# Tuning an antibody against an EthD domain

The surface this antibody covers is built from helices and the loops beside them. A proline and a phenylalanine form its hydrophobic centre, and the rim carries several acidic side chains, along with glutamines and an arginine. It belongs to an EthD domain-containing protein from Sphingobium sp. SA916.

Target sequence: MYVSLAFLKRNPNLTQQEFMDYWINVHAPMCRRILQPFGCRRYTATFPVASSAQATEGLGLDAVVQLAFDTKEQMEEALASPDFGVEERRKSSAHVFDLTAMRDMVGREHDALL

Starting antibody Fv: VH: DVQLQESGPGLVKPSQSLSLTCSVTGYSSSKGGGENWIRQFPGNKLEWMGYIFKSGNIHYNPSLKNRVSITRDTSKNQFFLKLNSVTAEDTARYYCTRGHRIFDYWGQGTLVTVSA VL: DIVMTQSQKFMSTSVGDRVSITCKASQNVFSFFAWYQQKPGQSPKLLIYSASNRQTGVPDRFTGSGSGTDFTLTINNMKSEDLADYFCQQGFFLPWTFGAGTKLELK

This is the structural model for those sequences.
Amino acid sequence: MYVSLAFLKRNPNLTQQEFMDYWINVHAPMCRRILQPFGCRRYTATFPVASSAQATEGLGLDAVVQLAFDTKEQMEEALASPDFGVEERRKSSAHVFDLTAMRDMVGREHDALL
Amino acid sequence: DVQLQESGPGLVKPSQSLSLTCSVTGYSSSKGGGENWIRQFPGNKLEWMGYIFKSGNIHYNPSLKNRVSITRDTSKNQFFLKLNSVTAEDTARYYCTRGHRIFDYWGQGTLVTVSA
Amino acid sequence: DIVMTQSQKFMSTSVGDRVSITCKASQNVFSFFAWYQQKPGQSPKLLIYSASNRQTGVPDRFTGSGSGTDFTLTINNMKSEDLADYFCQQGFFLPWTFGAGTKLELK
Repeated sequence: MYVSLAFLKRNPNLTQQEFMDYWINVHAPMCRRILQPFGCRRYTATFPVASSAQATEGLGLDAVVQLAFDTKEQMEEALASPDFGVEERRKSSAHVFDLTAMRDMVGREHDALL
Repeated sequence: DVQLQESGPGLVKPSQSLSLTCSVTGYSSSKGGGENWIRQFPGNKLEWMGYIFKSGNIHYNPSLKNRVSITRDTSKNQFFLKLNSVTAEDTARYYCTRGHRIFDYWGQGTLVTVSA
Repeated sequence: DIVMTQSQKFMSTSVGDRVSITCKASQNVFSFFAWYQQKPGQSPKLLIYSASNRQTGVPDRFTGSGSGTDFTLTINNMKSEDLADYFCQQGFFLPWTFGAGTKLELK
């Protein structure tokens, strides 16, 4: 599968719990509908757990968000969409994330359990 | 300057398949968005039937699931509608359109009557 | 499916009037919303996209307003060529859905 990873820090005005709650209950439900026409197979967030002190010390991230697609063309079509520039989504992103700290990567996912 | 033109039989018998062609002329395949089919019933009700995107991604209206297929021939700038097992309730004017979420280019539409 | 409700099927009006056509979505569709005009024997024509943006070539007398669930198309200084059916449409939730239409008629 082809994947897009976003490496995110929360808006400094939010606690970790407020960040997770907003992403799960407000941000993601809207973005899922934006992604639906593009054949997105997975839309997930991975949040650090307390026992991951090394991840906190090494990376300093509050979430990793993954989008997964069957083909590179589907991924590129989704990522290029102006739908993510709608005002409501832009406001939601500014509320939940530190946009100055955001980084991303696109790649191919290999499943090594074969 | 995109132009779309529907073609196909105007009369189809119940239980048969409806097959339509949309021919696209004018501006560039570099433009994003999807190729859609929309129908308008007697009484003016509009129903979106489905799309095919440049990527090959397809989505159908669930009300038509299992009966509808949309395909394309990019070498001829054409895309196609097939609707199986038609009934009188499928009598409508069928439009091909271009757009994503919002439809800015429409064909003239072709009337398809399903009659015994 | 998202139901788009245009509560007025017919509206009587006169040339020069200000006319407002309303549409209500059964759920929040944000600004993924459009208005279409359809004259007899013609295909629908996009008037307004993203709730409030006029499509190229649409006269300034047409304005779209609203967001979320409640939307309005306003025609200022109504002209005889504006007599048509008007449809609302949401583009947020698949399947994309249309209102039943509002027909403008002369008094």

Every structure here is predicted, and every binding outcome is inferred from those predictions rather than measured. H: and L: mark the antibody's heavy and light chains, each numbered sequentially, while target residues have no prefix.

At the start, H:Y51, H:F53, H:H100, H:R101, L:L94 and L:W96 surround P37. CDR-H2 also hydrogen bonds to E77, CDR-H3 holds D83, and light-chain phenylalanines cover M30, R33 and V86. Each candidate is made from the baseline, the best design so far, and compared with it.

## 1. L:F30Y/L:F93S

L:F30Y/L:F93S leaves computed binding about level, so the baseline stays. L:Y30 covers M30 and E88 as phenylalanine does, while the small L:S93 only grazes R33 and Q36. New contacts elsewhere, including a hydrogen bond from L:S31 to E88, may offset the lost packing against R33.

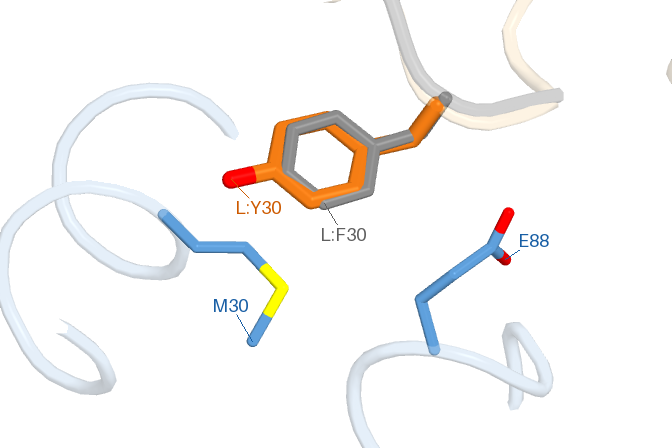
L:F30Y beside M30 and E88, with the old side chain in gray, the new one in orange and target residues in blue. Dashes in these pictures mark polar contacts in a single prediction; the discussion ignores those that don't recur across predictions.

## 2. L:F32W/L:F93Y

With L:F32W/L:F93Y, the modelled interaction is essentially unchanged, and neither mutation is kept. L:W32 still lies against D83 and V86, and L:Y93 against R33, though L:F30 loses M30. The larger aromatics seem to fit without finding new partners.

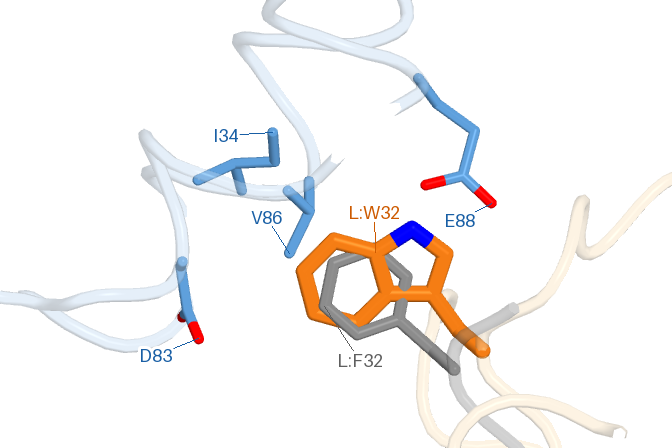
L:F32W with the target's I34, D83, V86 and E88.

## 3. H:R101K/L:S31R

H:R101K/L:S31R is predicted to bind far worse. In the baseline, H:R101 forms a salt bridge with D83, rests on P37 and hydrogen bonds to the I34 backbone, while L:S31 just reaches E88. The candidate has no reliable placement, so neither mutation can be singled out. Positive charge near acidic residues is apparently not enough.

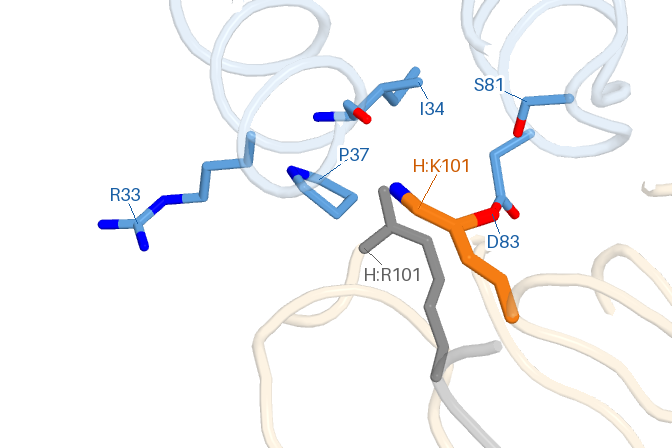
H:R101K among R33, I34, P37, S81 and D83.

## 4. H:N57R/L:L94R

Computed binding goes down sharply with H:N57R/L:L94R. The original H:N57 hydrogen bonds to the P37 backbone and touches F38, and L:L94 covers Q36 and P37. Long, charged arginines may be hard to accommodate so near the hydrophobic centre, but the modelled complex is too uncertain to show it.

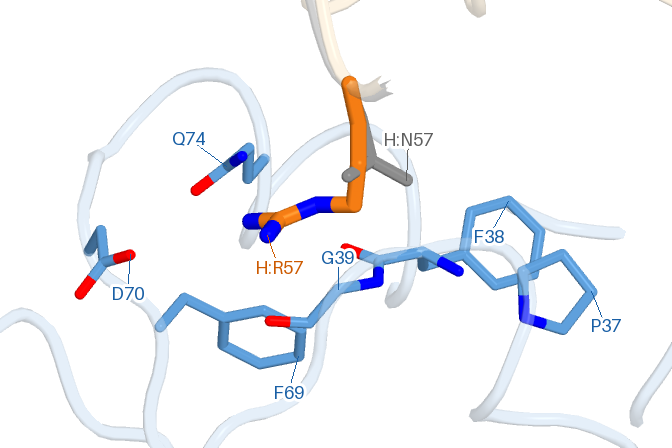
H:N57R, overlaid on the baseline's pose, near P37, F38, G39 and Q74.

## 5. H:F53Y/H:H59N

H:F53Y/H:H59N is predicted to strengthen binding, and the pair becomes part of the baseline. H:Y53 keeps the ring contacts with P37, F38 and E77, and H:N59, like the histidine before it, only brushes the target. H:R101 gains a hydrogen bond to the R33 backbone, while L:L94 loses P37. These small shifts do not reveal which mutation helps.

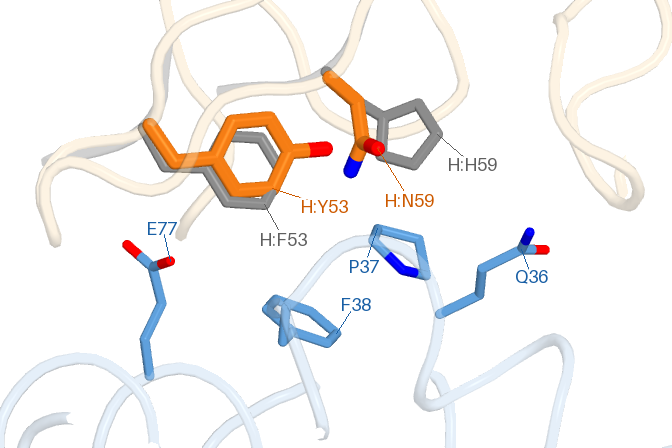
H:F53Y/H:H59N with Q36, P37, F38 and E77.

## 6. H:Y51Q/L:S31D

The modelled interaction gets much weaker with H:Y51Q/L:S31D. H:Y51 both presses against P37 and hydrogen bonds to its backbone, whereas glutamine hardly reaches it. L:D31 also puts a negative charge beside E88. Lost packing and repulsion are both plausible causes, and new hydrogen bonds elsewhere in CDR-H2 do not compensate.

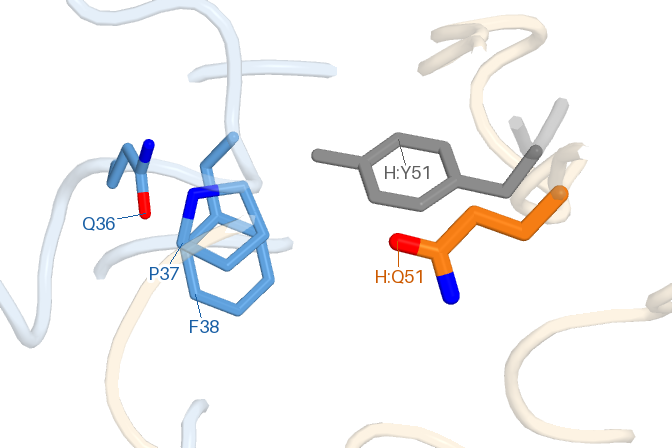
H:Y51Q next to Q36, P37 and F38.

## 7. H:K54P/L:F32L

For H:K54P/L:F32L, computed binding goes down steeply. In the baseline, H:K54 makes only light contact with E77, and L:F32 sits against D83 and V86. Proline removes a backbone NH and could distort CDR-H2, while leucine gives up a flat aromatic face. Without a dependable structure, either explanation remains open.

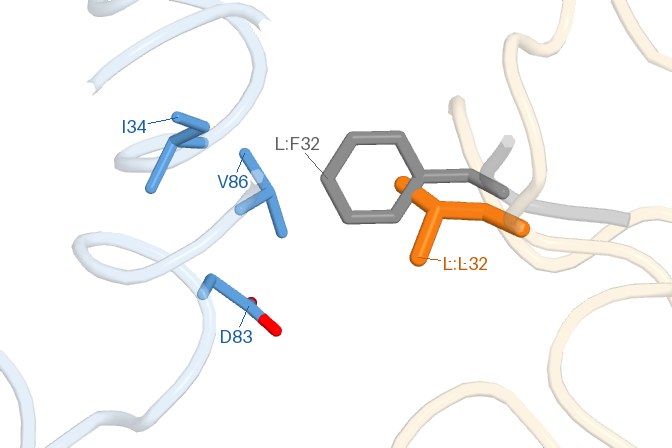
L:F32L facing I34, D83 and V86.

## 8. H:Y53H/L:F32W

The H:Y53H/L:F32W candidate is predicted to bind much worse, and its position on the target is uncertain. Since L:F32W is tolerated in candidate 2, suspicion falls on H:Y53H or the combination. Histidine is smaller and more polar than tyrosine, and may be a poor partner for P37 and F38 at this spot.

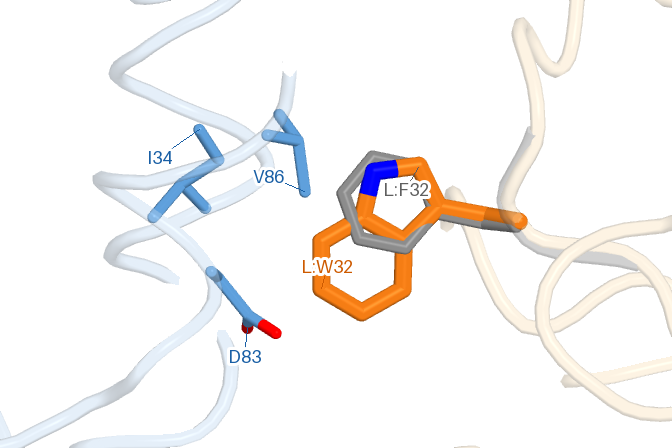
L:F32W, superimposed on the baseline's pose, with I34, D83 and V86.

## 9. L:L94N

L:L94N alone is predicted to weaken binding greatly. Leucine leans on Q36, but asparagine scarcely meets it, and L:W96 loses its contact with P37. Leucine and asparagine are similar in size, which suggests that the nonpolar surface is what matters here.

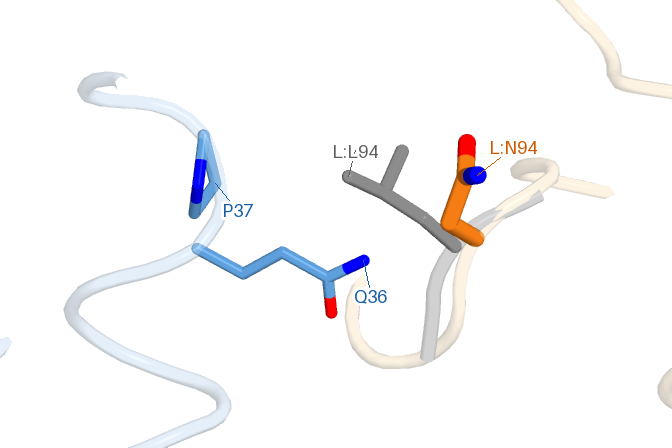
L:L94N alongside Q36 and P37.

## 10. H:H100Y/H:R101Y

With H:H100Y/H:R101Y, the modelled interaction gets far weaker, and no trustworthy arrangement emerges. The mutations replace the side chains that hold D83, with H:H100 also covering P37 and F38 and H:R101 bonding to the R33 and I34 backbone. Adjacent tyrosines may be too bulky for this part of the site.

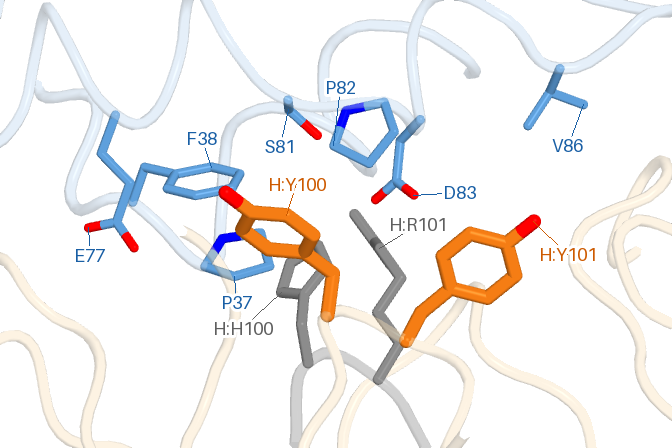
H:H100Y/H:R101Y amid P37, F38, E77, D83 and V86.

## 11. H:G32F

H:G32F makes little difference to computed binding and is not carried forward. Glycine has no consistent target contact, whereas phenylalanine reaches F38, E77, A80, S81 and P82. Meanwhile, H:N57 shifts its hydrogen bonding from P37 to F38 and Q74, and L:W96 loses P37. The added surface may be offset by this loosening around the proline.

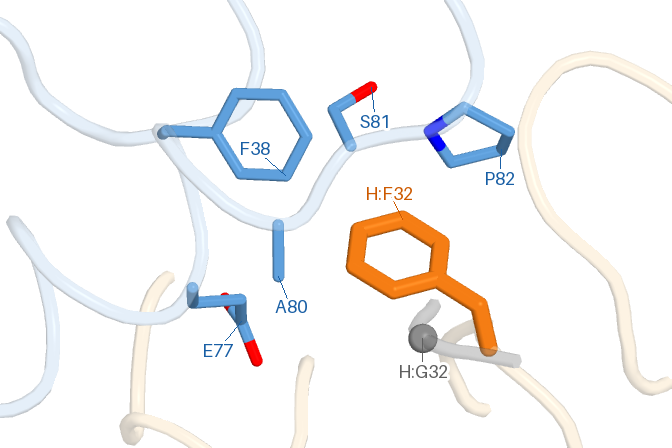
H:G32F with F38, E77, A80, S81 and P82.

## 12. H:S55R/H:N57Q

Computed binding goes far down with H:S55R/H:N57Q. The baseline's H:S55 nestles against E73, Q74 and E77, hydrogen bonding to E77 through both backbone and side chain, while H:N57 meets P37 and F38. Both replacements are longer and may crowd this close fit, although there is no reliable structure to confirm that.

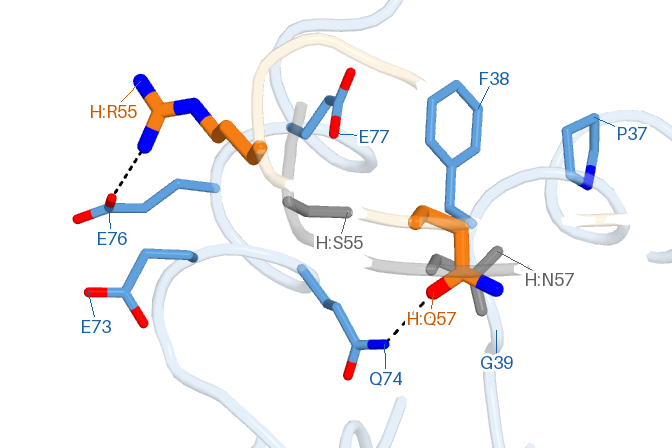
H:S55R/H:N57Q near P37, F38, E73, Q74 and E77.

## 13. H:Y53L

H:Y53L is predicted to bind about as well as the baseline, which keeps its tyrosine. Leucine retains F38 and E77 but lets go of P37. L:L94 regains that proline, and the H:K54 backbone bonds to E77. Hydrophobic bulk, even without a ring, appears sufficient at this position.

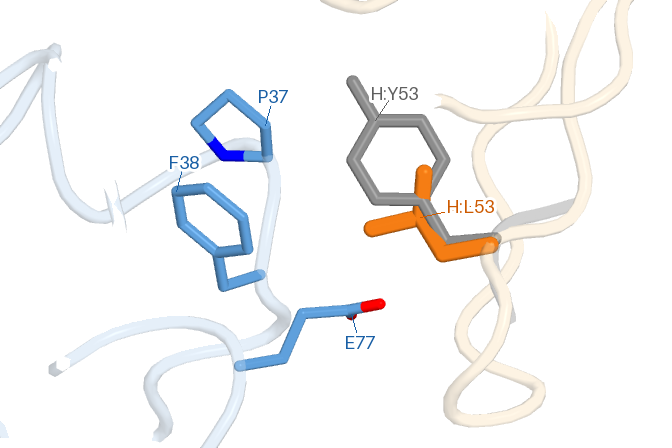
H:Y53L beside P37, F38 and E77.

## 14. H:H100Y

On its own, H:H100Y is predicted to weaken binding. Tyrosine keeps F38 but gives up histidine's contact with P37 and its hydrogen bond to D83, bonding to E77 instead. That looks like a poor exchange. The loss is smaller than in candidate 10, implying that H:R101Y adds to the damage there.

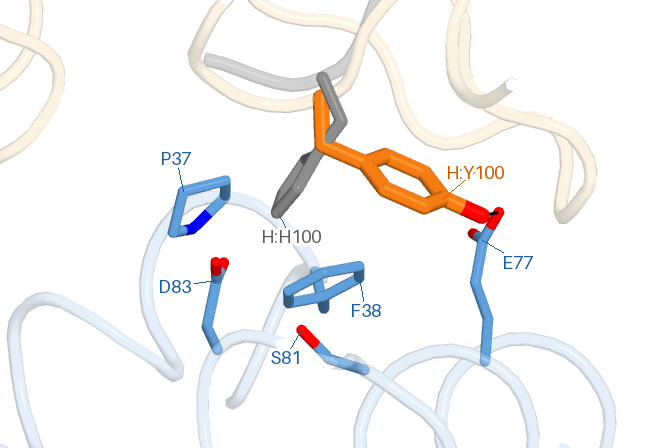
H:H100Y among P37, F38, E77, S81 and D83.

## 15. H:N59I/L:F93L

The modelled interaction gets weaker with H:N59I/L:F93L. H:I59 makes fuller contact with P37 than asparagine does, and L:L93 stays against R33, so the mutated residues' own contacts do not explain the result. Both L:F30 and L:F92 lose M30, which may contribute.

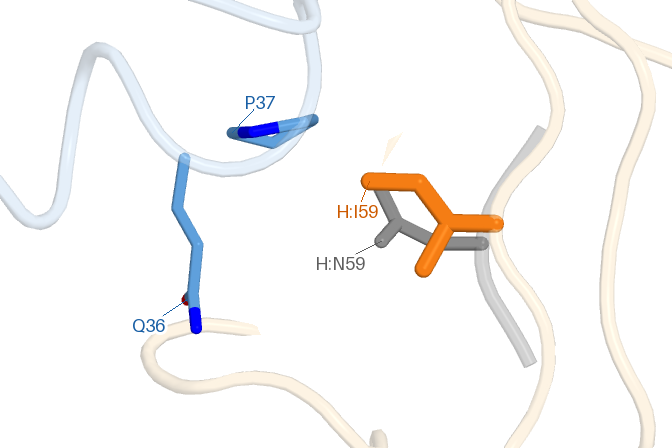
H:N59I next to Q36 and P37.

## 16. H:N57T

Computed binding goes up with H:N57T, which joins the baseline. Threonine stays against F38 and trades asparagine's hydrogen bond to the P37 backbone for one to Q74, while L:W96 slips off P37. A short side chain bearing both a methyl and a hydroxyl plausibly suits a spot between an aromatic ring and a polar amide.

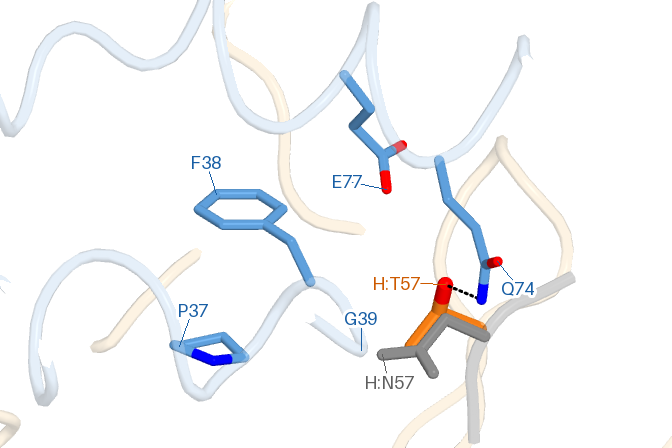
H:N57T with P37, F38, G39, Q74 and E77.

## 17. H:G33P

H:G33P is predicted to bind worse. Glycine just skims E77, and proline has no lasting contact with the target. L:F92 loses M30, although L:W96 recovers P37 and the L:L94 backbone bonds to Q36. These mixed changes give no clear explanation, but proline may restrict a CDR-H1 shape that glycine allows.

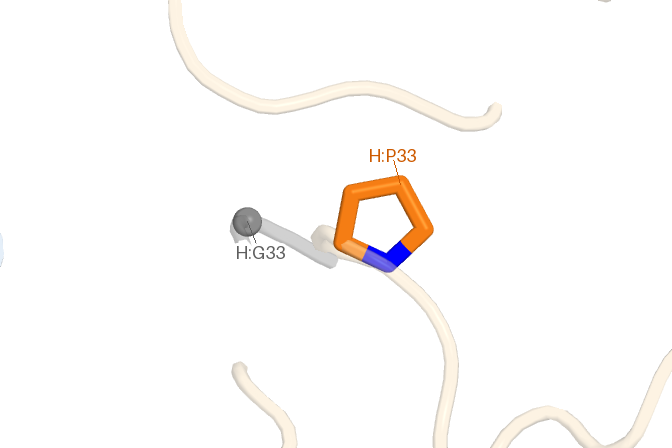
H:G33P, with no target residue near enough to appear.

## 18. H:R101N/L:F30L

With H:R101N/L:F30L, the modelled interaction gets stronger, and both mutations are kept. H:N101 hydrogen bonds to D83, giving up arginine's salt bridge, its contact with P37 and its bonds to the R33 and I34 backbone. L:L30 still covers M30 and E88, while L:F32 gains I34 and L:W96 regains P37. Smaller side chains may let these neighbours settle closer, though neither mutation can take the credit alone.

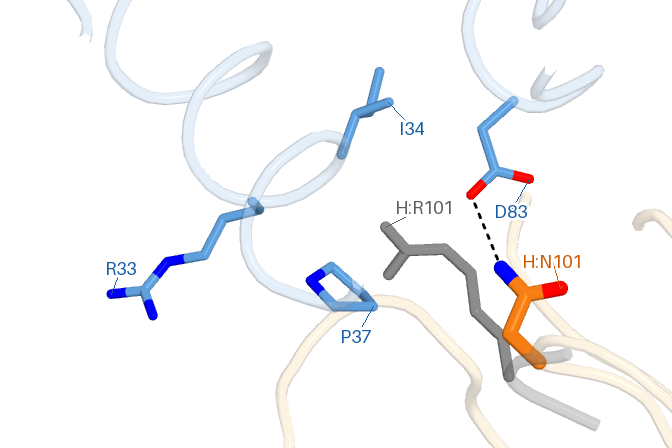
H:R101N near R33, I34, P37 and D83.

## The final design

Candidate 18 is the best overall, carrying H:F53Y/H:N57T/H:H59N/H:R101N/L:F30L. It is predicted to bind far better than the starting antibody, and its interface is modelled with confidence.

Final sequence: VH: DVQLQESGPGLVKPSQSLSLTCSVTGYSSSKGGGENWIRQFPGNKLEWMGYIYKSGTINYNPSLKNRVSITRDTSKNQFFLKLNSVTAEDTARYYCTRGHNIFDYWGQGTLVTVSA VL: DIVMTQSQKFMSTSVGDRVSITCKASQNVLSFFAWYQQKPGQSPKLLIYSASNRQTGVPDRFTGSGSGTDFTLTINNMKSEDLADYFCQQGFFLPWTFGAGTKLELK

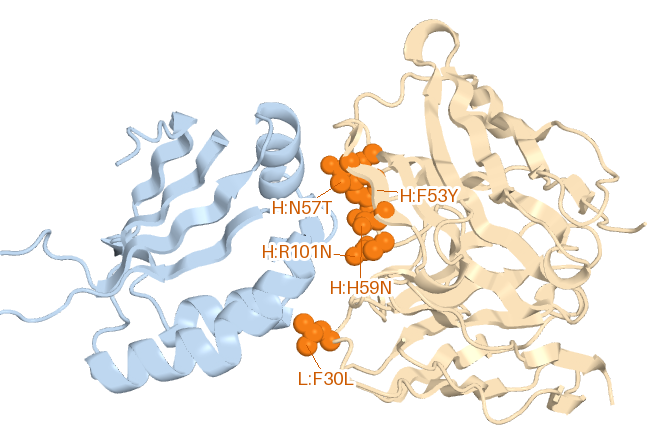
The whole final complex, with the target in pale blue, the antibody in pale orange and side chains that differ from the start as orange spheres.

## What this target wants from a binder

The predictions favor rings and nonpolar side chains around P37 and F38. H:Y51, H:H100, L:L94 and L:W96 enclose the proline, and H:Y53 covers the phenylalanine, a job leucine does about equally well. Further out, L:L30, L:F32, L:F92 and L:F93 lay hydrophobic surface over M30, R33, I34 and V86.

On the polar rim, they favor compact hydrogen-bonding side chains: H:S55 for E77, H:T57 for Q74, H:H100 and H:N101 for D83, and L:S31 for E88. Among the mutations kept, only H:N57T shows its predicted benefit in isolation. A salt bridge from H:R101 to D83 appears dispensable.

The predictions argue against asparagine in place of L:L94, tyrosine in place of H:H100 and proline in place of H:G33. Every candidate introducing arginine or lysine is also predicted to bind far worse despite the acidic rim, though each carries a second mutation. On this surface, a close fit seems to do more for computed binding than extra charge or extra contact area.